Reading a nanobody interface with a PilZ domain

Target, a PilZ domain-containing protein from a Gammaproteobacteria bacterium: MEKRWNERKQIQINAMINSTETLISGKTDNIGMGGMYLKIAPGINIHSQHTISVSLSDGDDTVTFKSRIIRVDNDGLALKFADYSPEMLGMLRKLLMDEVDTRARLN

Starting nanobody: QVQLQESGGGLVQAGGSLRLSCAASGSISSINLVGWYRQAPGKEREQVAGILGRRLTNYADSVKGRFTISRDNDTVYLQMNSLKPEDTAVYYCAAALEENEVTSIRNGYWGQGTQVTVSS

Predicted starting complex, target first:
């Protein structure tokens, strides 16, 4: 179980980020049970925040991931998940248990 | 050269409904990210709802379950149900039009706003 919580999967999913006063579009670069890395356009001004909301869709459902910003890069955000919900855990299990099949289909 | 026009505001009693529309016109390649914002007198402007593409949506906690954002081509709607006096504000539409690029709505286009007044 601990091994799966530390695993990160390379997957690109459209993301909508709600930072206090703006909406930002981005894409996941990788996601795991504890957090994700989002690619965002360079030069987007994101204020330092303890927690932001990131909405993801797996094609069927939209789930909001409350997350803390750990690091702000020029073109990306490193996020740690907070306040896990049943919907959030369900989507994570779906993405991470099926990531190998998803990557194979992208070829 | 994009113009956003809000419509559908007005006066409504508490518990009632309104549907706001945001129509985009002009030199449009595509609308990708659209947000609804509101500003009440003496308060800061706040995000109400957002939509990325056709179906990835996000809502402020204060409106979840009562408001629904949706999209039909270049028109975005905000269905507002179970309205409360606290929903009284000027509602603004904003859009970022850079297709297939990540972007921020801060650098997008903004409408002029439409007044929503909810009476007790």
């Amino acid at each position: 179980m601990e091994k799966r919580w530390n695993e990160r999967k390379q997957i690109q999913i459209n993301a909508m980020i709600n930072s206090t006063e703006t909406l930002i579009s981005g894409k996941t670069d990788n996601i795991g049970m504890g957090g994700m890395y989002l690619k965002i356009a360079p030069g987007i001004n994101i204020h330092s925040q303890h927690t932001i909301s990131v909405s993801l869709s797996d094609g069927d459902d939209t789930v909001t991931f409350k997350s803390r910003i750990i690091r702000v890069d020029n073109d990306g955000l490193a996020l740690k998940f907070a306040d896990y919900s049943p919907e959030m855990l369900g989507m994570l299990r779906k993405l991470l248990m099926d990531e190998v099949d998803t990557r194979a289909r992208l070829n | 050269q994009v113009q956003l026009q809000e419509s559908g505001g007005g006066l409504v009693q508490a518990g009632g409904s309104l549907r706001l529309s945001c129509a985009a016109s002009g030199s449009i390649s595509s609308i990708n990210l659209v947000g609804w914002y509101r500003q009440a007198p003496g308060k800061e402007r706040e995000q109400v709802a957002g939509i990325l593409g056709r179906r990835l949506t996000n809502y402020a906690d204060s409106v979840k379950g009562r408001f629904t954002i949706s999209r039909d081509n270049d028109t975005v709607y905000l269905q507002m149900n179970s309205l409360k006096p606290e929903d009284t504000a000027v509602y603004y539409c904003a859009a970022a039009l850079e297709e297939n690029e990540v972007t921020s709505i801060r650098n997008g286009y903004w409408g002029q706003g439409t007044q929503v007044t909810v009476s007790s």

The site centers on target strands containing M16, L23, S25 and S55, with neighboring loops. Initially, binder L33 in CDR1 and L52 and L56 in CDR2 surround target M16, while CDR3 pairs its backbone with target L23 and S25. All structures and binding effects here are computed, not measured.

Numbering runs sequentially along each chain, and residues are the binder's unless marked as the target's. Each variant is built on and compared with the parent sequence, the best design so far.

1. Problem: What does L33G+G35T do in CDR1? Solution: Predicted binding is greatly reduced, with no reliable complex. L33 lies against target M16, L23 and I24, and G35 grazes target L23. Glycine removes that hydrophobic cover and threonine adds bulk nearby; either could be responsible.

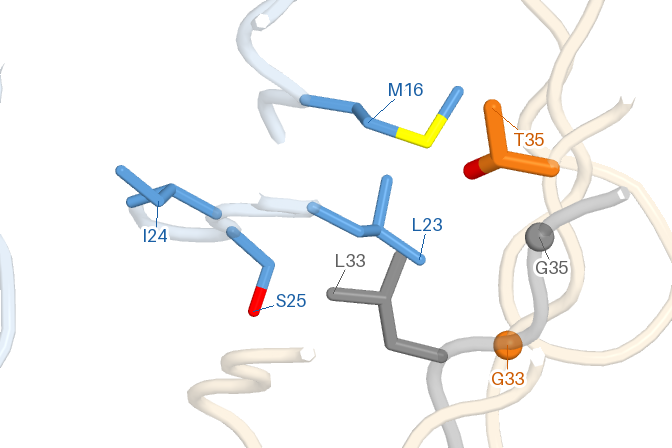
L33G+G35T near target M16, L23 and I24, with old side chains gray, new ones orange and target residues blue. Throughout, dashed lines are the polar contacts of just the one model drawn; the text goes by what most predictions agree on, which may be fewer bonds.

2. Problem: How does L33W fare? Solution: It is a far poorer predicted binder and cannot be placed confidently. Tryptophan is still hydrophobic, so the space beside target M16, L23 and I24 probably requires something nearer leucine's size and shape.

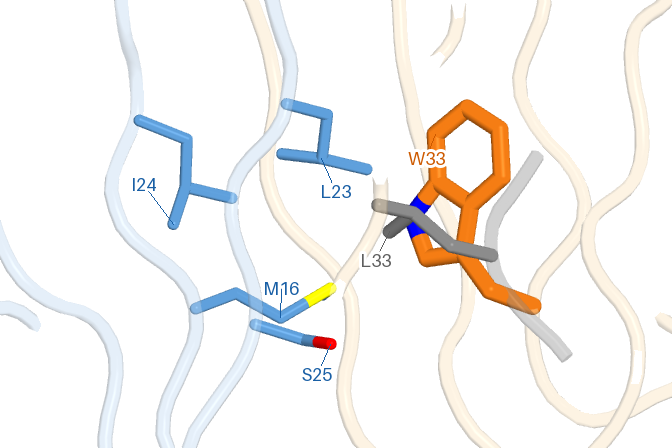
L33W near target M16, L23 and I24.

3. Problem: What follows from I105V+R106T in CDR3? Solution: Predicted binding is essentially unchanged, and the parent stays. Valine loses packing with target T22 but keeps the backbone hydrogen bond to target L23, which needs no particular side chain. T106, like R106, hydrogen-bonds to target T22.

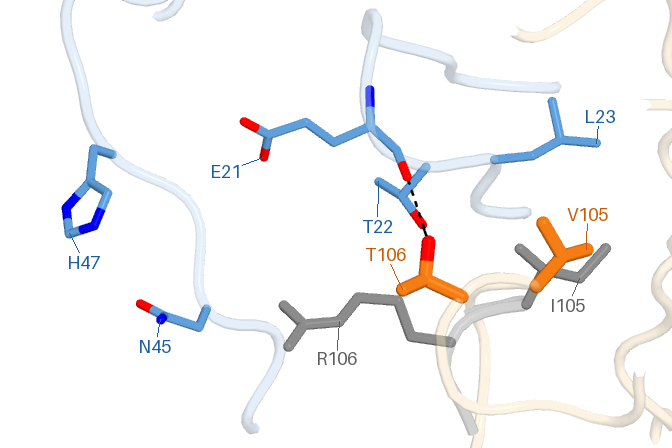
I105V+R106T near target E21, T22 and L23.

4. Problem: What about V34P+V102A, in CDR1 and CDR3? Solution: The calculation strongly disfavors it and finds no dependable pose. Alanine shortens a side chain resting on target G26, I40 and A41. V34 only brushes target L23, but proline could distort the backbone beside L33.

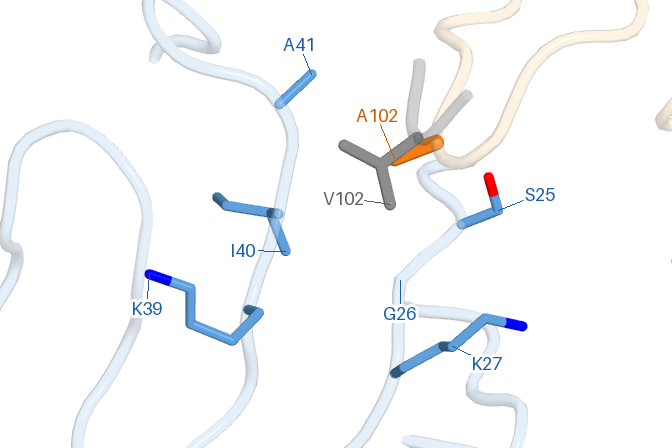
V102A near target G26, I40 and A41.

5. Problem: How does G35L alone compare? Solution: Predicted binding falls sharply, and placement becomes uncertain. G35 sits just off target L23, and both variants enlarging it fare badly, suggesting little room for a side chain.

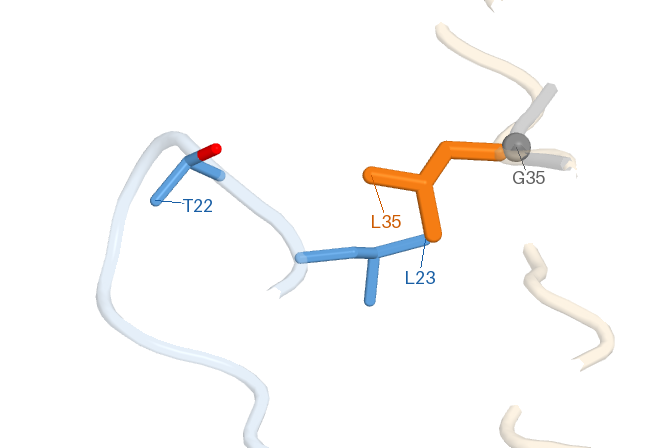
G35L, overlaid on the earlier pose, near target T22 and L23.

6. Problem: What does L52W+L56S do in CDR2? Solution: It is a much poorer predicted binder, without a trustworthy pose. L52 touches target M16 and S25, while L56 spans target N14 to M16, S55, L56 and T62. Crowding by tryptophan or lost packing with serine could explain this.

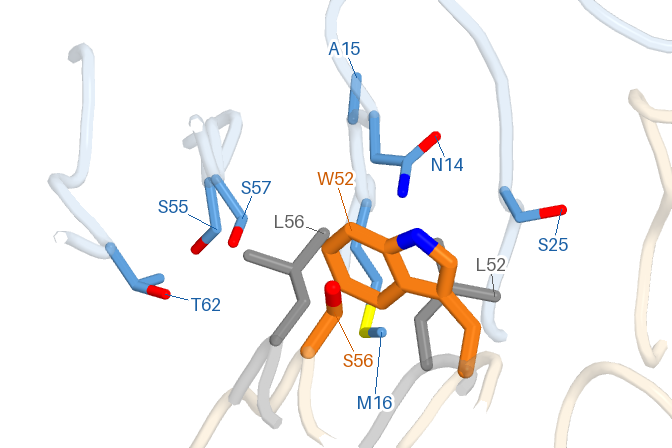
L52W+L56S near target M16, S25 and S55.

7. Problem: How does L56K+E101D+T103L fare across CDR2 and CDR3? Solution: It is heavily disfavored by the calculation, with no convincing complex. Lysine brings charge to the hydrophobic contact with target M16. E101 scarcely reaches target S25, whereas T103 bonds to it through its backbone. The three effects cannot be separated.

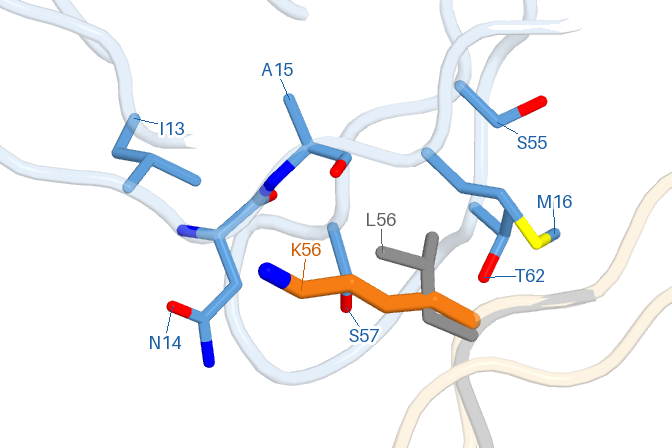
L56K, overlaid on the earlier pose, near target M16, S55 and T62.

8. Problem: What follows from L56V+E101G? Solution: Predicted binding is improved, and this becomes the parent sequence. Valine keeps only target M16 and S55 from leucine's broad contact, while L52 gains target A15. Glycine gives up a marginal contact with target S25. A snugger CDR2 or a more flexible CDR3 may be responsible.

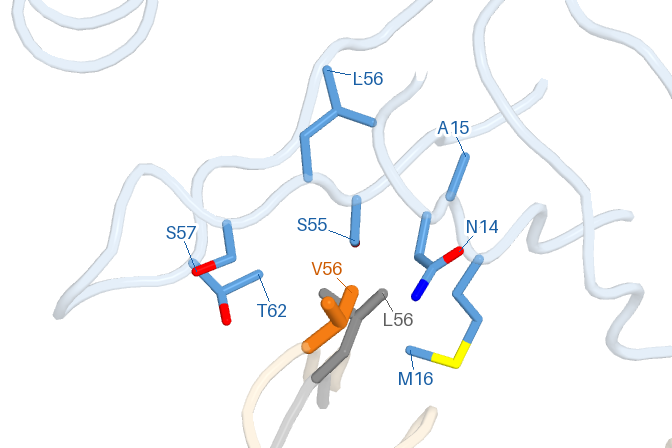
L56V near target M16, S55 and T62.

9. Problem: What about R55S+V56L+I105V? Solution: This is a poorer predicted binder. Leucine regains its wider footprint, but L52 loses target A15 and position 55 loses its backbone hydrogen bond to target T62. V105 preserves the contacts with target L23, which points tentatively to the CDR2 replacements.

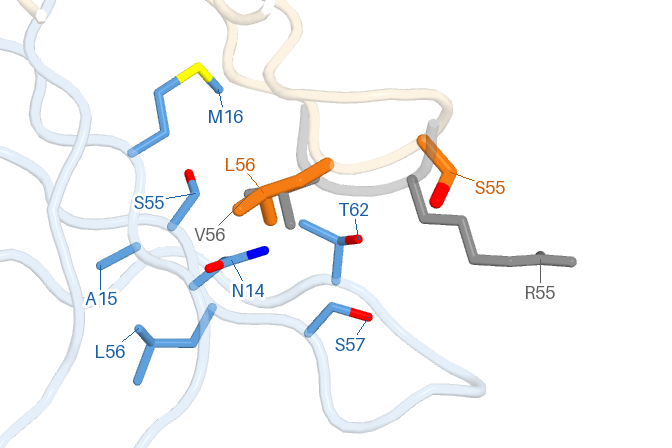
R55S+V56L near target M16, S55 and T62.

10. Problem: How does R55L+T103I+I105R compare? Solution: The calculation favors it, and all three replacements are carried forward. L55 keeps the backbone bond to target T62. CDR3 shifts register: I103 takes over pairing with target L23, G101 pairs with target S25, and R105 forms a salt bridge to target E21 in place of R106. Y37 now bonds to the backbone of target E21, and E99 bridges to target K27, while S104 and R106 lose bonds to target T22. The rearrangement may explain the gain, but no replacement is isolated.

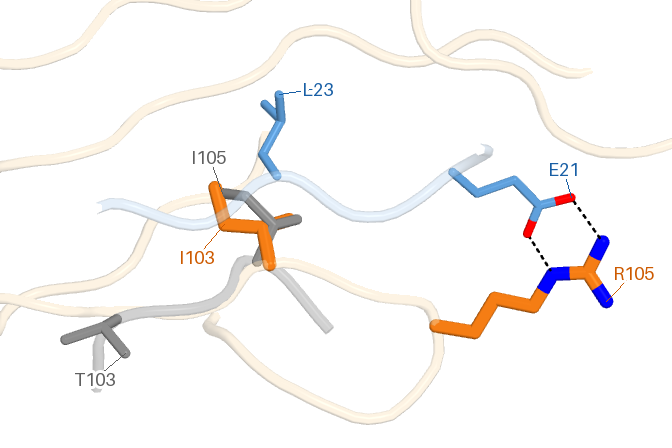
T103I+I105R near target E21 and L23, with the old binder overlaid on the new pose.

11. Problem: What does E98Q+N100Y+I103L do in CDR3? Solution: Predicted binding holds about level, so the parent stays. Tyrosine extends the packing on target I40 and A41 to target G26, K27 and K39, while E99 takes over the backbone bond to target S25. L103 still pairs with target L23, and position 98 remains peripheral. The added contacts bring no net gain.

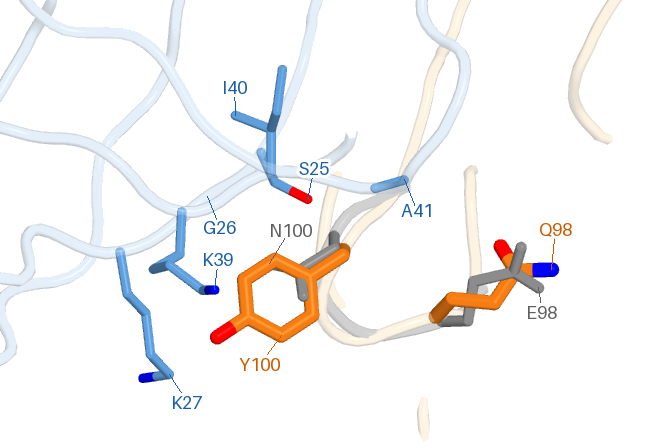
E98Q+N100Y near target S25, K27, I40 and A41.

12. Problem: How does N32Q+G101Y fare in CDR1 and CDR3? Solution: Predicted binding is reduced. Q32 loses a faint contact with target S25. Y101 keeps backbone pairing there and reaches target A41, but N100 loses target S25 and A41, and E99 its salt bridge. The ring may displace its neighbors.

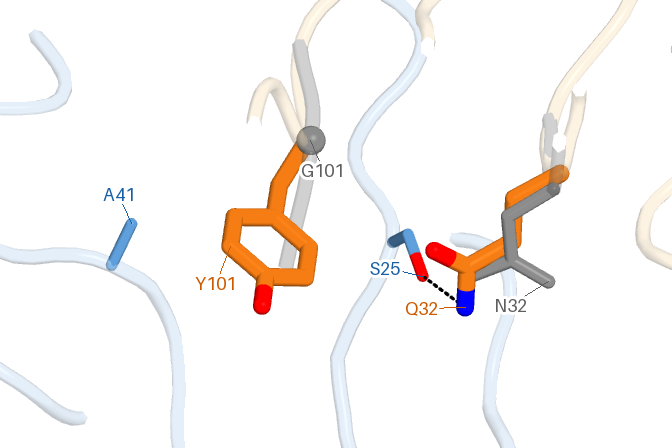
N32Q+G101Y near target S25 and A41.

13. Problem: What follows from L33R+L52N+T57W? Solution: It is a far poorer predicted binder, with no credible pose. Two leucines covering target M16 become charged or polar, which plausibly spoils their packing. Tryptophan also replaces a threonine that hydrogen-bonds to target T62.

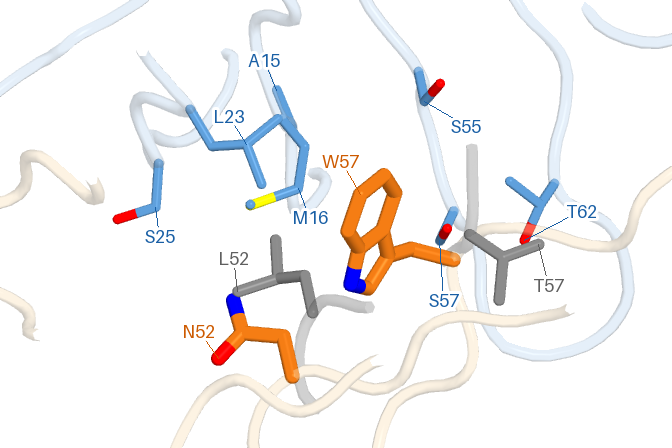
L52N+T57W near target M16, S25 and T62.

14. Problem: What about N58Q in CDR2? Solution: Predicted binding barely moves, and the parent is retained. The longer amide trades packing on target M16 for packing on target N18 and a hydrogen bond to target S55, while N100 loses its bond to target S25. Either amide seems to suit this polar edge.

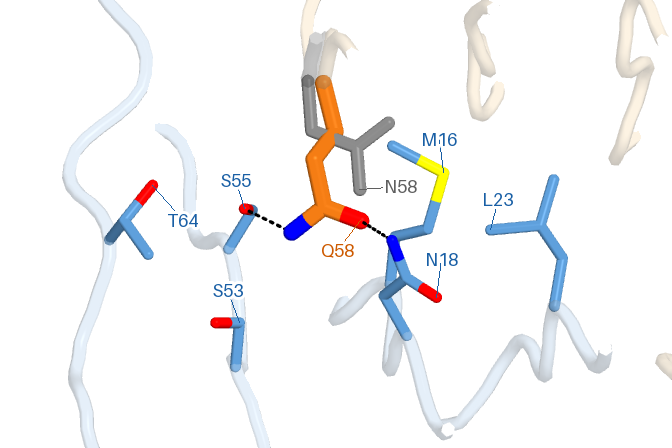
N58Q near target M16, N18 and S55.

15. Problem: How does N100D compare in CDR3? Solution: It is a better predicted binder and becomes the parent sequence. Asparagine packs on target I40 and A41 and bonds to target S25 through its backbone; aspartate only skims target A41 and I44. E99 loses its salt bridge, and G101 one bond to target S25. These contacts do not explain the improvement.

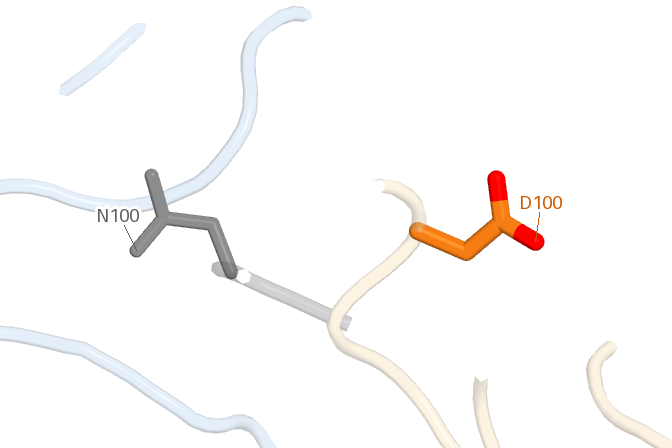
N100D, with the old binder overlaid on the new pose and no target residue close enough to draw.

16. Problem: What does G50I+D100Y do in CDR2 and CDR3? Solution: Predicted binding drops steeply, leaving no reliable pose. G50 lies just off target M16 and L23, and D100 hardly meets the target. Since an earlier variant tolerates Y100, crowding by isoleucine is the likelier cause.

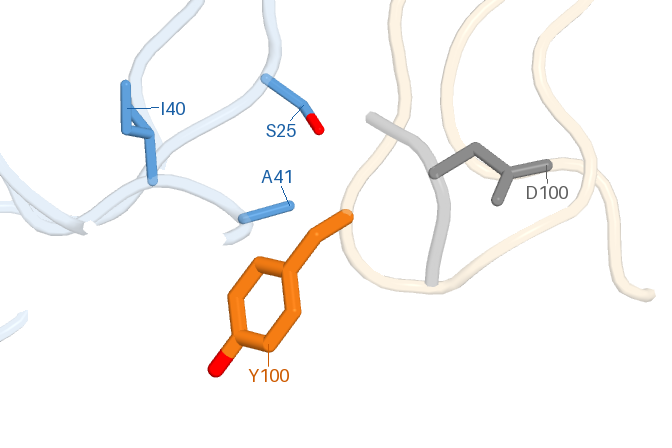
D100Y, overlaid on the earlier pose, near target S25, I40 and A41.

17. Problem: How does L55G+S104T+R105P fare? Solution: It is disfavored by the calculation. G55 keeps the backbone bond to target T62, and T104 still rests on target T22. Proline touches target E21 but cannot form a salt bridge, and framework E44 now lies near that like charge, so electrostatics may contribute.

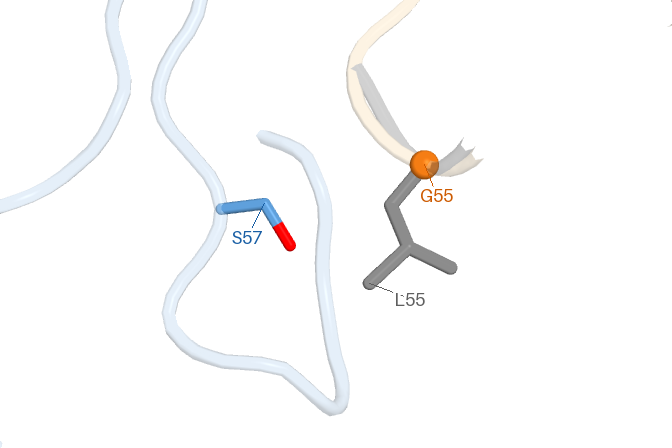
L55G near target S57.

18. Problem: What follows from L33D+L52A+V56Y? Solution: Predicted binding is greatly reduced, with no confident placement. All three positions pack against target M16. One gains charge, one shrinks and one swells, and any could disrupt the fit.

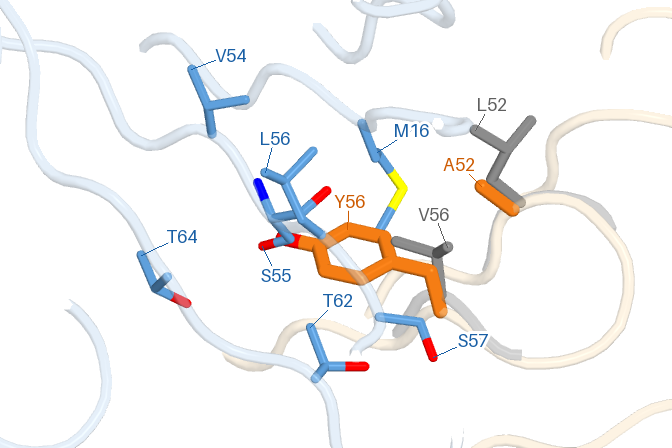
L52A+V56Y, overlaid on the earlier pose, near target M16, S55 and T62.

The best design is variant 15, carrying R55L+L56V+N100D+E101G+T103I+I105R. It is a far better predicted binder than the start, with a confidently modelled interface.

Final sequence: QVQLQESGGGLVQAGGSLRLSCAASGSISSINLVGWYRQAPGKEREQVAGILGRLVTNYADSVKGRFTISRDNDTVYLQMNSLKPEDTAVYYCAAALEEDGVISRRNGYWGQGTQVTVSS

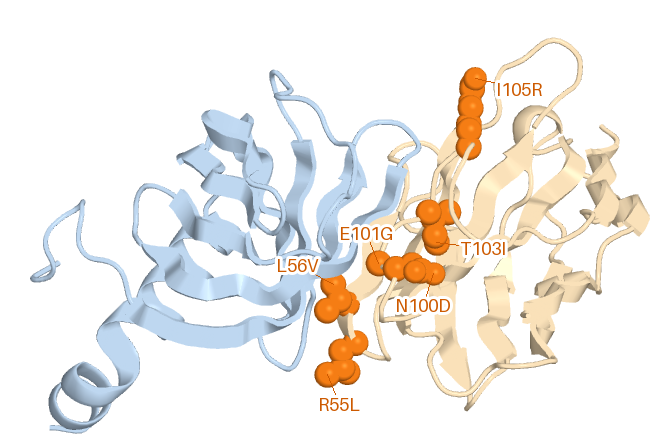
The final complex, with the target pale blue, the binder pale orange and side chains differing from the start as orange spheres.

For this target, the predictions favor medium-sized aliphatic side chains around target M16, L23 and I24: L33, L52 and V56, with glycines leaving room at 35 and 50. They favor CDR3 backbone pairing, G101 with target S25 and I103 with target L23, alongside V102 against target I24 and I44 and a positive R105 beside target E21. At the edges, Q47 and an amide at 58 meet target N18, and the backbone at 55 and 57 bonds to target T62. Aspartate is preferred to asparagine at 100, for unclear reasons.

The calculation argues against tryptophan at 33 and leucine at 35. Less certainly, since these replacements come in combination, it disfavors charge, polarity or large size changes around target M16, bulk at 50 or 101, and proline at 105. A larger contact area alone does not make a better predicted binder.